The target is a transposon-transfer assisting family protein from Stomatobaculum.

Target sequence: MVFTKDEKTLLILYGEKNRSGTLKNLFLMRGQLQTDEKALSALTDAVIRKLGGMTDAEFDGLNLLDAVRSSNAGT

Starting nanobody, numbered sequentially along its chain: EVQLVESGGGVVQPGRSLRLSCAASGFNIRLAVMHWVRQAPGKGLEWIGNIIVADFTYYNPSLKSLVTISRDDSTNTLYLQMNSLRAEDTAIYYCARDSRPYTIRPYNPDNFDYWGKGTLVTVSS

This is the structural model for those sequences.
Amino acid sequence: MVFTKDEKTLLILYGEKNRSGTLKNLFLMRGQLQTDEKALSALTDAVIRKLGGMTDAEFDGLNLLDAVRSSNAGT
Amino acid sequence: EVQLVESGGGVVQPGRSLRLSCAASGFNIRLAVMHWVRQAPGKGLEWIGNIIVADFTYYNPSLKSLVTISRDDSTNTLYLQMNSLRAEDTAIYYCARDSRPYTIRPYNPDNFDYWGKGTLVTVSS
């Protein structure tokens, strides 16, 4: 599964340690978008579809949790 | 450690433009939801707007035509461009990082985990 730069940023912002938690966070954010926010909705929907199309094991192999931890560290 | 340092404030005449900067360190500004907030003398906090993933921006509707938020990844810096300044734009301007980006509406300043010290803008005729 290939993610664009912006899709990876969404995964970093909303990611959890597992796929279902990440989907839950993305659905929460998605539900707040208004109908005129088509570009962000399309980006978010693309990530949701890609996550829905992978297994939990495939998600665990993405190594995104280390990126999230590193990005938010106070270093 | 996470730090946010605003700059670019000062005294300006009405009708002029001003660009404020917020230099971030300790985290990658591209990977965060960042806000601008202001506080006029004797008033509460007023949310100006934010910038999120892929540089999408959201603004306070009362300010939307007057402000632009942007960022520069190479310098890890957030910007606020303000145009057509008026006396009522006199305030301390803060940048802040959102600790709970899942709630993009309405914003809640209690969820902002790091704030700059602020930069004063005085619009005076």

All structures and binding effects here are computed predictions that only experiments could confirm.

## Design 1

Q: What happens when the binder takes L31F in CDR1, V53F in CDR2 and Y102F in CDR3?

A: Predicted binding is weaker, so the starting nanobody remains the parent sequence. Its Leu31 rests against target Thr9 and Ile12, Val53 against Thr9, Leu10 and Leu43, and Tyr102 against Tyr14 and Leu28. The rings at 31 and 53 may crowd the target helix, but the variant cannot be placed reliably, leaving its contacts unknown.

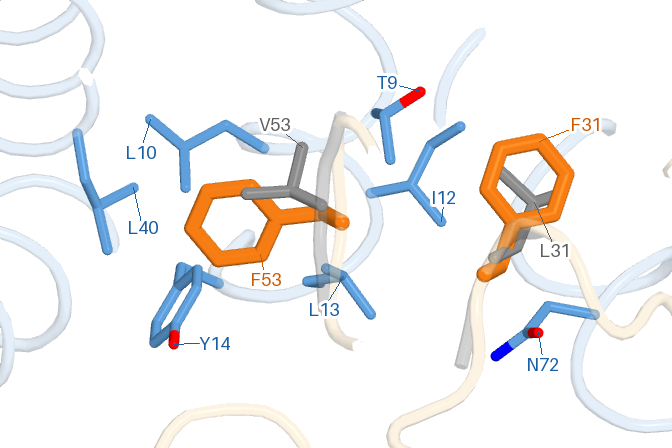
Binder swaps V53F and L31F near target Thr9, Leu10 and Ile12, with old side chains gray, new ones orange and target residues blue. Each close-up shows one of several predicted models, with close polar atoms joined by dashes; the description keeps to bonds found in a majority of the models.

## Design 2

Q: How does the binder fare with G26H in CDR1, plus P101Q and R105Y in CDR3?

A: It comes out behind in the prediction, with no dependable bound structure. In the parent sequence, Gly26 only grazes the target, while Pro101 contacts target Tyr14. Binder Arg105 hydrogen-bonds to target Gln32 and forms a salt bridge with Glu37. Tyrosine lacks the charge for that bridge, which may contribute.

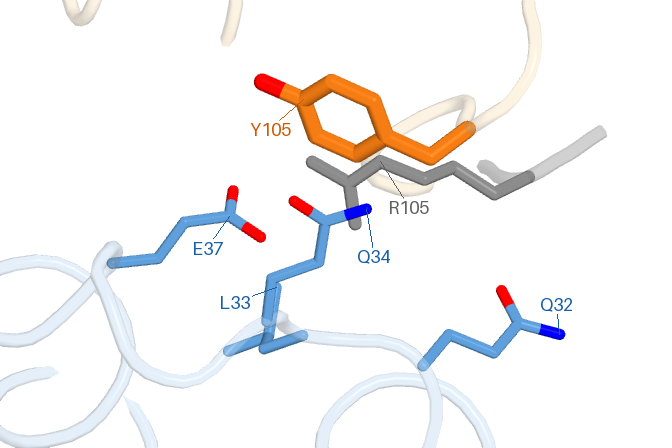
R105Y beside target Gln32, Gln34 and Glu37.

## Design 3

Q: What about D55G in CDR2, with I104P and Y107R in CDR3?

A: These swaps are predicted to impair binding, and the new interface is uncertain. Binder Asp55 and Tyr107 have no lasting target contacts, but the backbone of Ile104 hydrogen-bonds to target Gln32. Proline restricts the backbone and lacks an amide hydrogen, so it could disturb that bond.

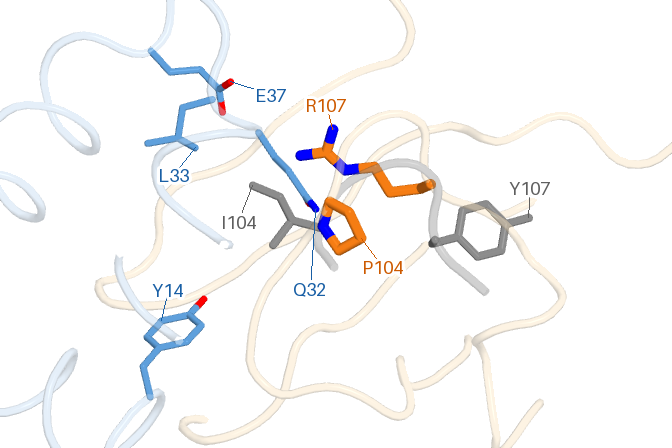
I104P and Y107R with target Tyr14, Gln32 and Glu37.

## Design 4

Q: What follows from G26N, F27S and V53S?

A: Modelled binding weakens, and no clear placement emerges. Binder Gly26 and Phe27 merely brush target Ser71 and Thr75, whereas Val53 meets Leu10 and Leu43. A small, polar serine probably suits those target leucines poorly.

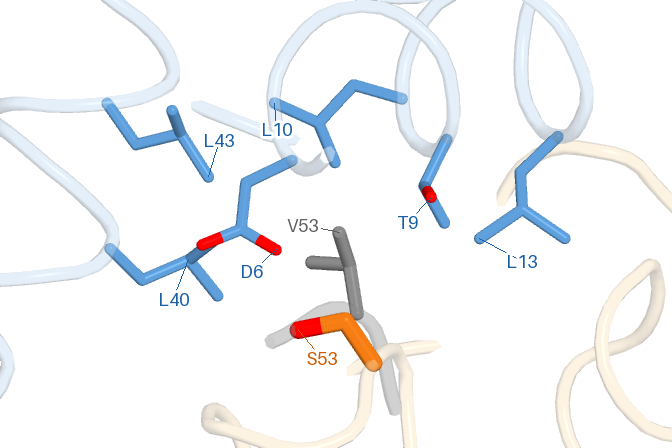
V53S among target Thr9, Leu10 and Leu43.

## Design 5

Q: How do A54N in CDR2 and R105L affect the binder?

A: The pair falls behind in the prediction, without a trustworthy pose. Leucine cannot reproduce the salt bridge from binder Arg105 to target Glu37. Asparagine may also fit awkwardly where the smaller Ala54 touches target Asp6, so either swap could be responsible.

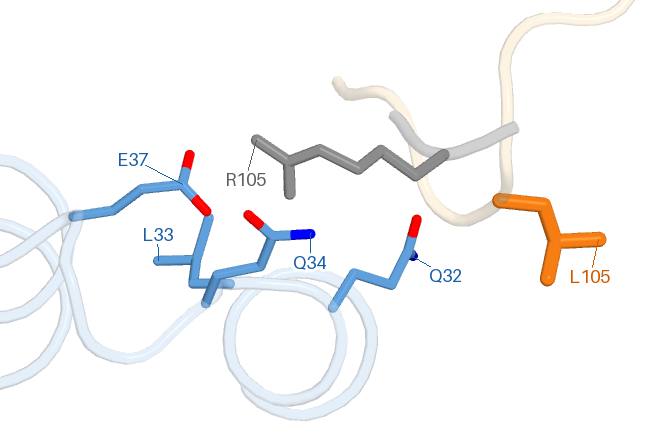
R105L laid onto the parent's pose, near target Gln32 and Glu37.

## Design 6

Q: Suppose V33K in CDR1 accompanies V53I and A54I?

A: Weaker binding is predicted, and the new contacts are unresolved. Binder Val33 lightly touches target Leu13, an unpromising neighbor for a charged lysine. The isoleucines also add bulk where binder Val53 and Ala54 already meet the helix carrying target Asp6, Thr9 and Leu10, perhaps overfilling that space.

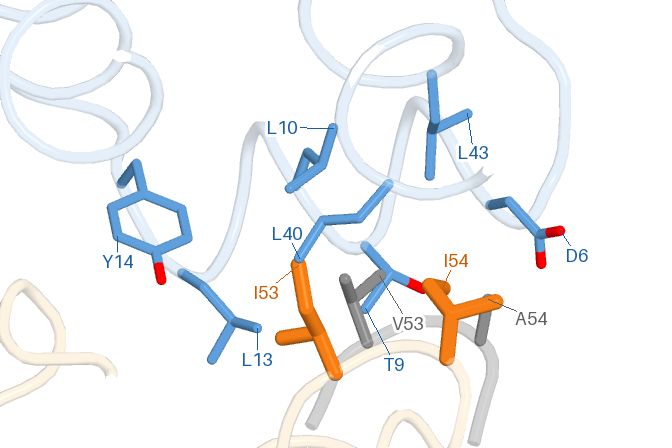
V53I and A54I beside target Asp6, Thr9 and Leu10.

## Design 7

Q: What do N28L in CDR1, I104T and R105N do together?

A: They are expected to impair binding, and the binder finds no convincing position. Its Asn28 has no stable contact to lose, but Ile104 and Arg105 both hydrogen-bond to target Gln32. Unsettling that stretch, or removing the charge facing target Glu37, could explain the result.

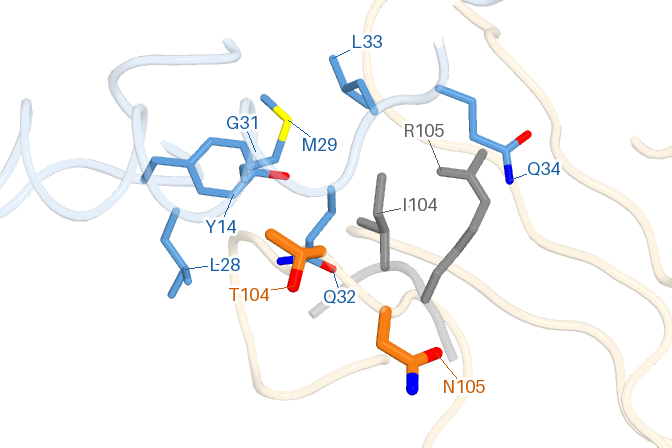
I104T and R105N overlaid on the parent's pose, with target Met29, Gln32 and Gln34.

## Design 8

Q: Where do L31D, P101V and R105T leave the design?

A: It trails the parent sequence in the prediction, with its geometry in doubt. Aspartate puts a charge where binder Leu31 meets target Ile12, valine replaces the proline against target Tyr14, and threonine gives up the salt bridge to target Glu37. Any of these might matter.

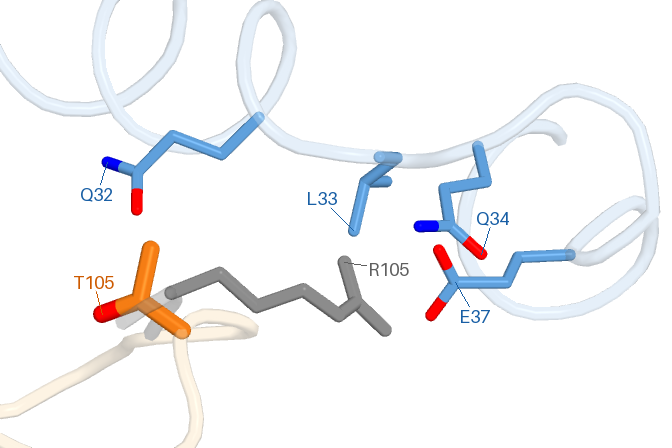
R105T superimposed on the parent's pose, by target Gln32 and Glu37.

## Design 9

Q: What happens with Y58H in CDR2, alongside Y102L and I104L?

A: Predicted binding is stronger, and this becomes the parent sequence. Binder His58 keeps the hydrogen bond to target Glu37 but loses tyrosine's packing against Glu37 and Leu40. Leu102 stays against target Tyr14, exchanging Leu28 for Asn25. Both new leucines retain backbone hydrogen bonds to target Gln32, and Leu104 also reaches Met29, perhaps because it branches farther from the backbone than isoleucine.

Elsewhere, binder Val33 settles against target Leu13 and Val53 against Asp6, while Arg105 stops packing against Gln34. The gain belongs to the swaps jointly.

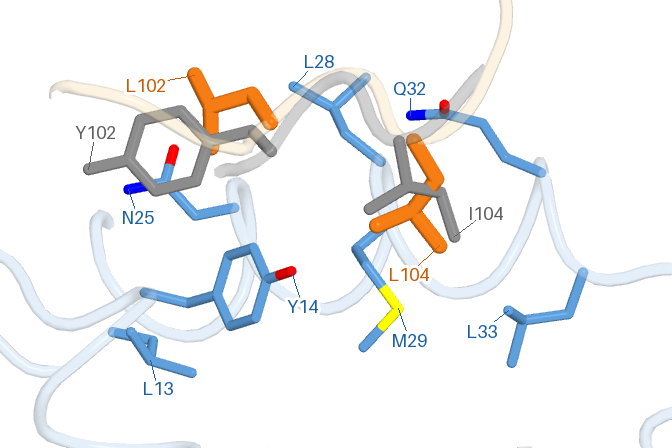
Y102L and I104L with target Tyr14, Asn25, Met29 and Gln32.

## Design 10

Q: How does this parent sequence respond to L31F and, in CDR3, R97Q?

A: Predicted binding is far weaker, with no reliable complex. Binder Arg97 only skims target Asn72, while Leu31 lies against Thr9 and Ile12. Phenylalanine may again be too bulky there, although losing the arginine could also alter the binder's loop.

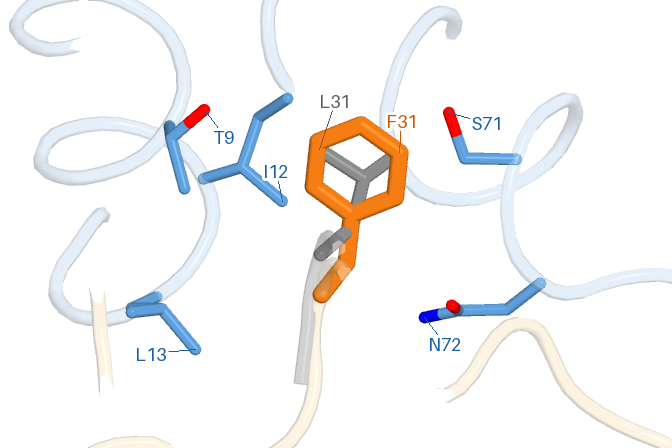
L31F near target Thr9, Ile12 and Asn72.

## Design 11

Q: What if G26H, I29E and L31F change CDR1 together?

A: The design comes out far behind in the prediction and cannot be positioned with confidence. Neither Gly26 nor Ile29 of the binder steadily touches the target. Suspicion falls on replacing Leu31 beside target Thr9 and Ile12, though glutamate at 29 might disrupt the loop itself.

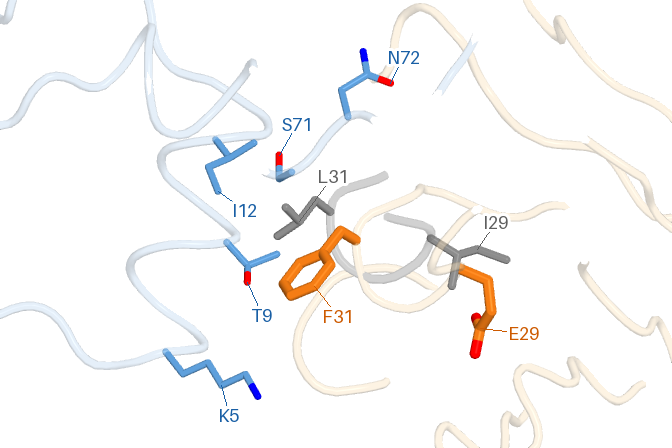
L31F and I29E with target Lys5, Thr9 and Ile12.

## Design 12

Q: How about A32M in CDR1, with A54R and F56I in CDR2?

A: This is predicted to impair binding greatly, leaving the pose unclear. Binder Ala32 grazes target Leu13 and Ala54 contacts Asp6, so long replacements may not fit, even with arginine's complementary charge. Isoleucine also lacks the broad ring that binder Phe56 lays against target Ala39 and Leu40.

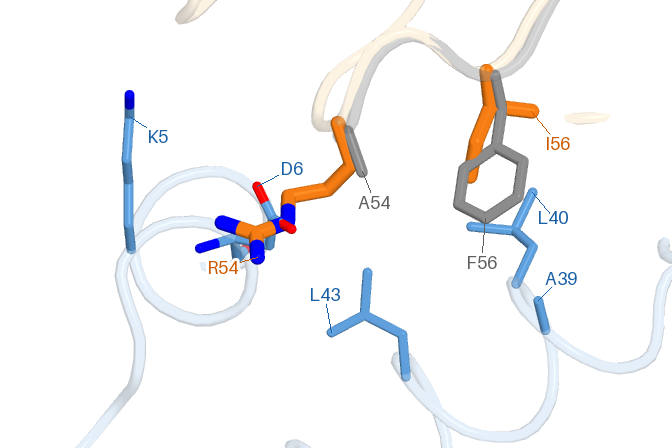
A54R and F56I laid onto the parent's pose, near target Asp6, Ala39 and Leu40.

## Design 13

Q: What comes of R30N in CDR1 and I52F in CDR2?

A: Predicted binding is about the same, so neither swap is kept. Asparagine removes a positive charge near target Lys5, but also the packing against it. Binder Phe52 presses against target Tyr14 and Leu40, where isoleucine scarcely reaches Leu40. Binder Arg105 regains target Gln34, while Val53 loses Leu43. These gains and losses may cancel.

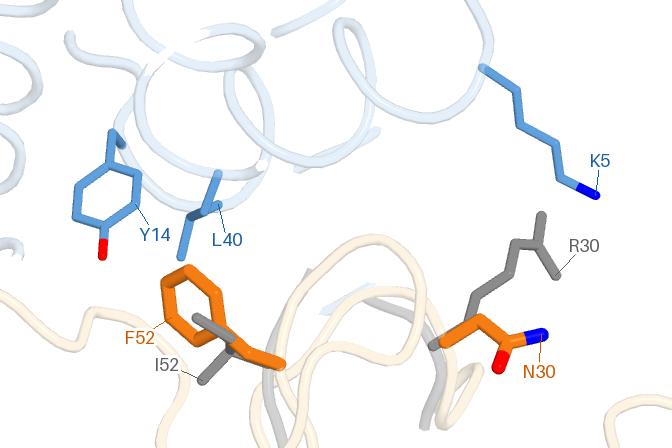
R30N and I52F with target Lys5, Tyr14 and Leu40.

## Design 14

Q: What is the effect of T103R and Y107R in CDR3?

A: The design comes out far ahead in the prediction and becomes the parent sequence. Direct contacts do not explain this: binder position 103 still just brushes target Gln32, and 107 still has no consistent partner. Binder Leu104 gains packing against target Leu33, while Ala54 loses Asp6. A change in loop shape or overall charge might contribute.

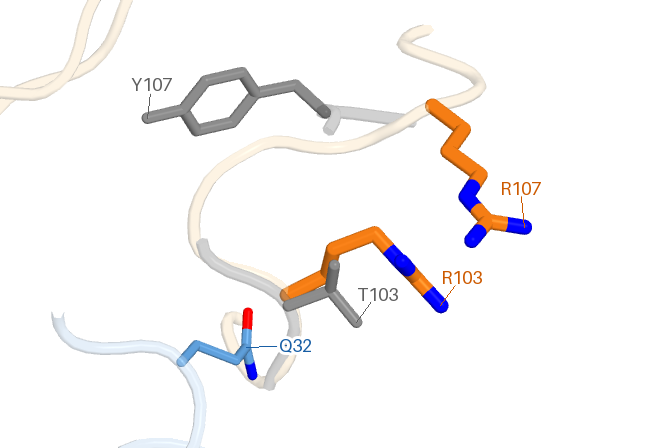
T103R and Y107R with target Gln32.

## Design 15

Q: How do G26H, I52S and L104N compare with that parent sequence?

A: Computed binding is much weaker, with no credible pose, and the swaps are dropped. Binder Gly26 has no regular contact, but Ile52 now rests on target Leu40, and Leu104 on Met29, Gln32 and Leu33. Polar replacements probably match this largely hydrophobic surface poorly.

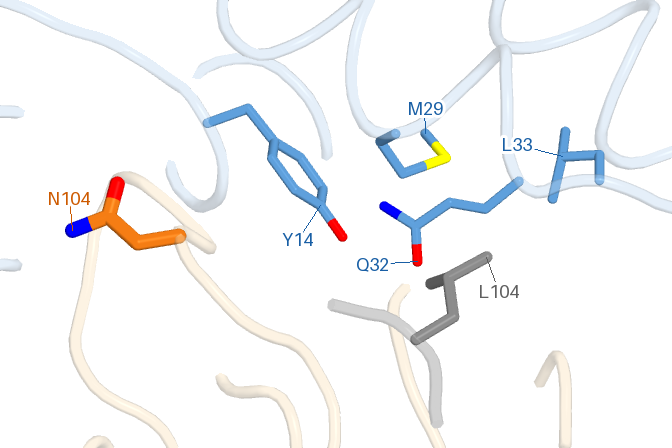
L104N overlaid on the parent's pose, among target Met29, Gln32 and Leu33.

## Design 16

Q: What happens with F27V, I52F and P101L, one in each CDR?

A: They are predicted to improve binding and are kept. Binder position 27 has no steady contact before or after. Phe52 extends isoleucine's contact with target Leu40 to Leu10, Tyr14 and Met29. Leu101 loses proline's backbone hydrogen bond to target Tyr14 but lies against both Leu13 and Tyr14.

Binder Ala54 recovers target Asp6, Arg105 hydrogen-bonds to Gln34, and Val53 loses Leu43. Fuller hydrophobic packing is a plausible cause, but I52F brings no net gain in design 13, so its value may depend on the accompanying residues.

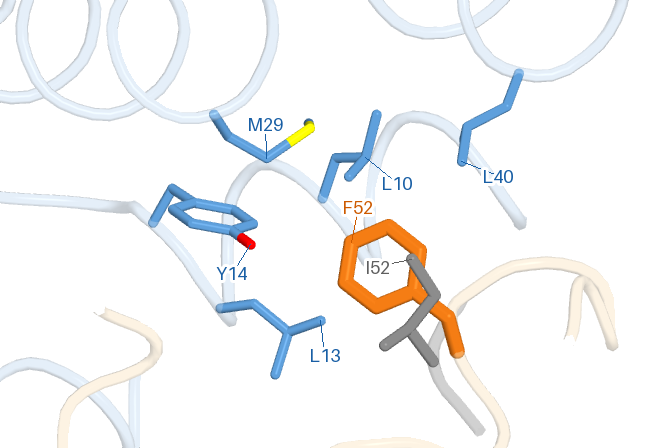
I52F among target Leu10, Tyr14, Met29 and Leu40.

## What the target wants

Design 16 is the best overall, with predicted binding far stronger than the starting nanobody's. It carries F27V, I52F, Y58H, P101L, Y102L, T103R, I104L and Y107R.

Final sequence: EVQLVESGGGVVQPGRSLRLSCAASGVNIRLAVMHWVRQAPGKGLEWIGNIFVADFTHYNPSLKSLVTISRDDSTNTLYLQMNSLRAEDTAIYYCARDSRLLRLRPRNPDNFDYWGKGTLVTVSS

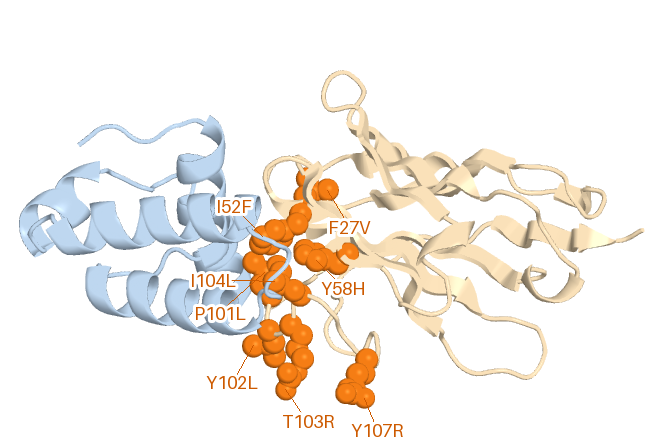
The final complex, with the target pale blue, the binder pale orange and side chains that differ from the start as orange spheres.

The predictions favor hydrophobic side chains against the target's helices: binder Phe52 among Leu10, Tyr14, Met29 and Leu40, Phe56 against Ala39 and Leu40, Leu101 against Leu13 and Tyr14, and Leu104 against Met29 and the adjoining loop's Leu33. Modest nonpolar residues suit binder positions 31, 33, 53 and 54.

Along the target's loop, they favor backbone hydrogen bonds from binder 102 and 104 to Gln32, with a hydrogen-bonding side chain at 58 and arginine at 105 facing Glu37. Arginines at binder 103 and 107 are favored as a pair, for unclear reasons.

They disfavor replacing binder Arg105, phenylalanine or aspartate at 31, extra bulk at 53 and 54, polar residues at 52, 53 and 104, and proline at 104. Each caution is an inference from swaps made in combination.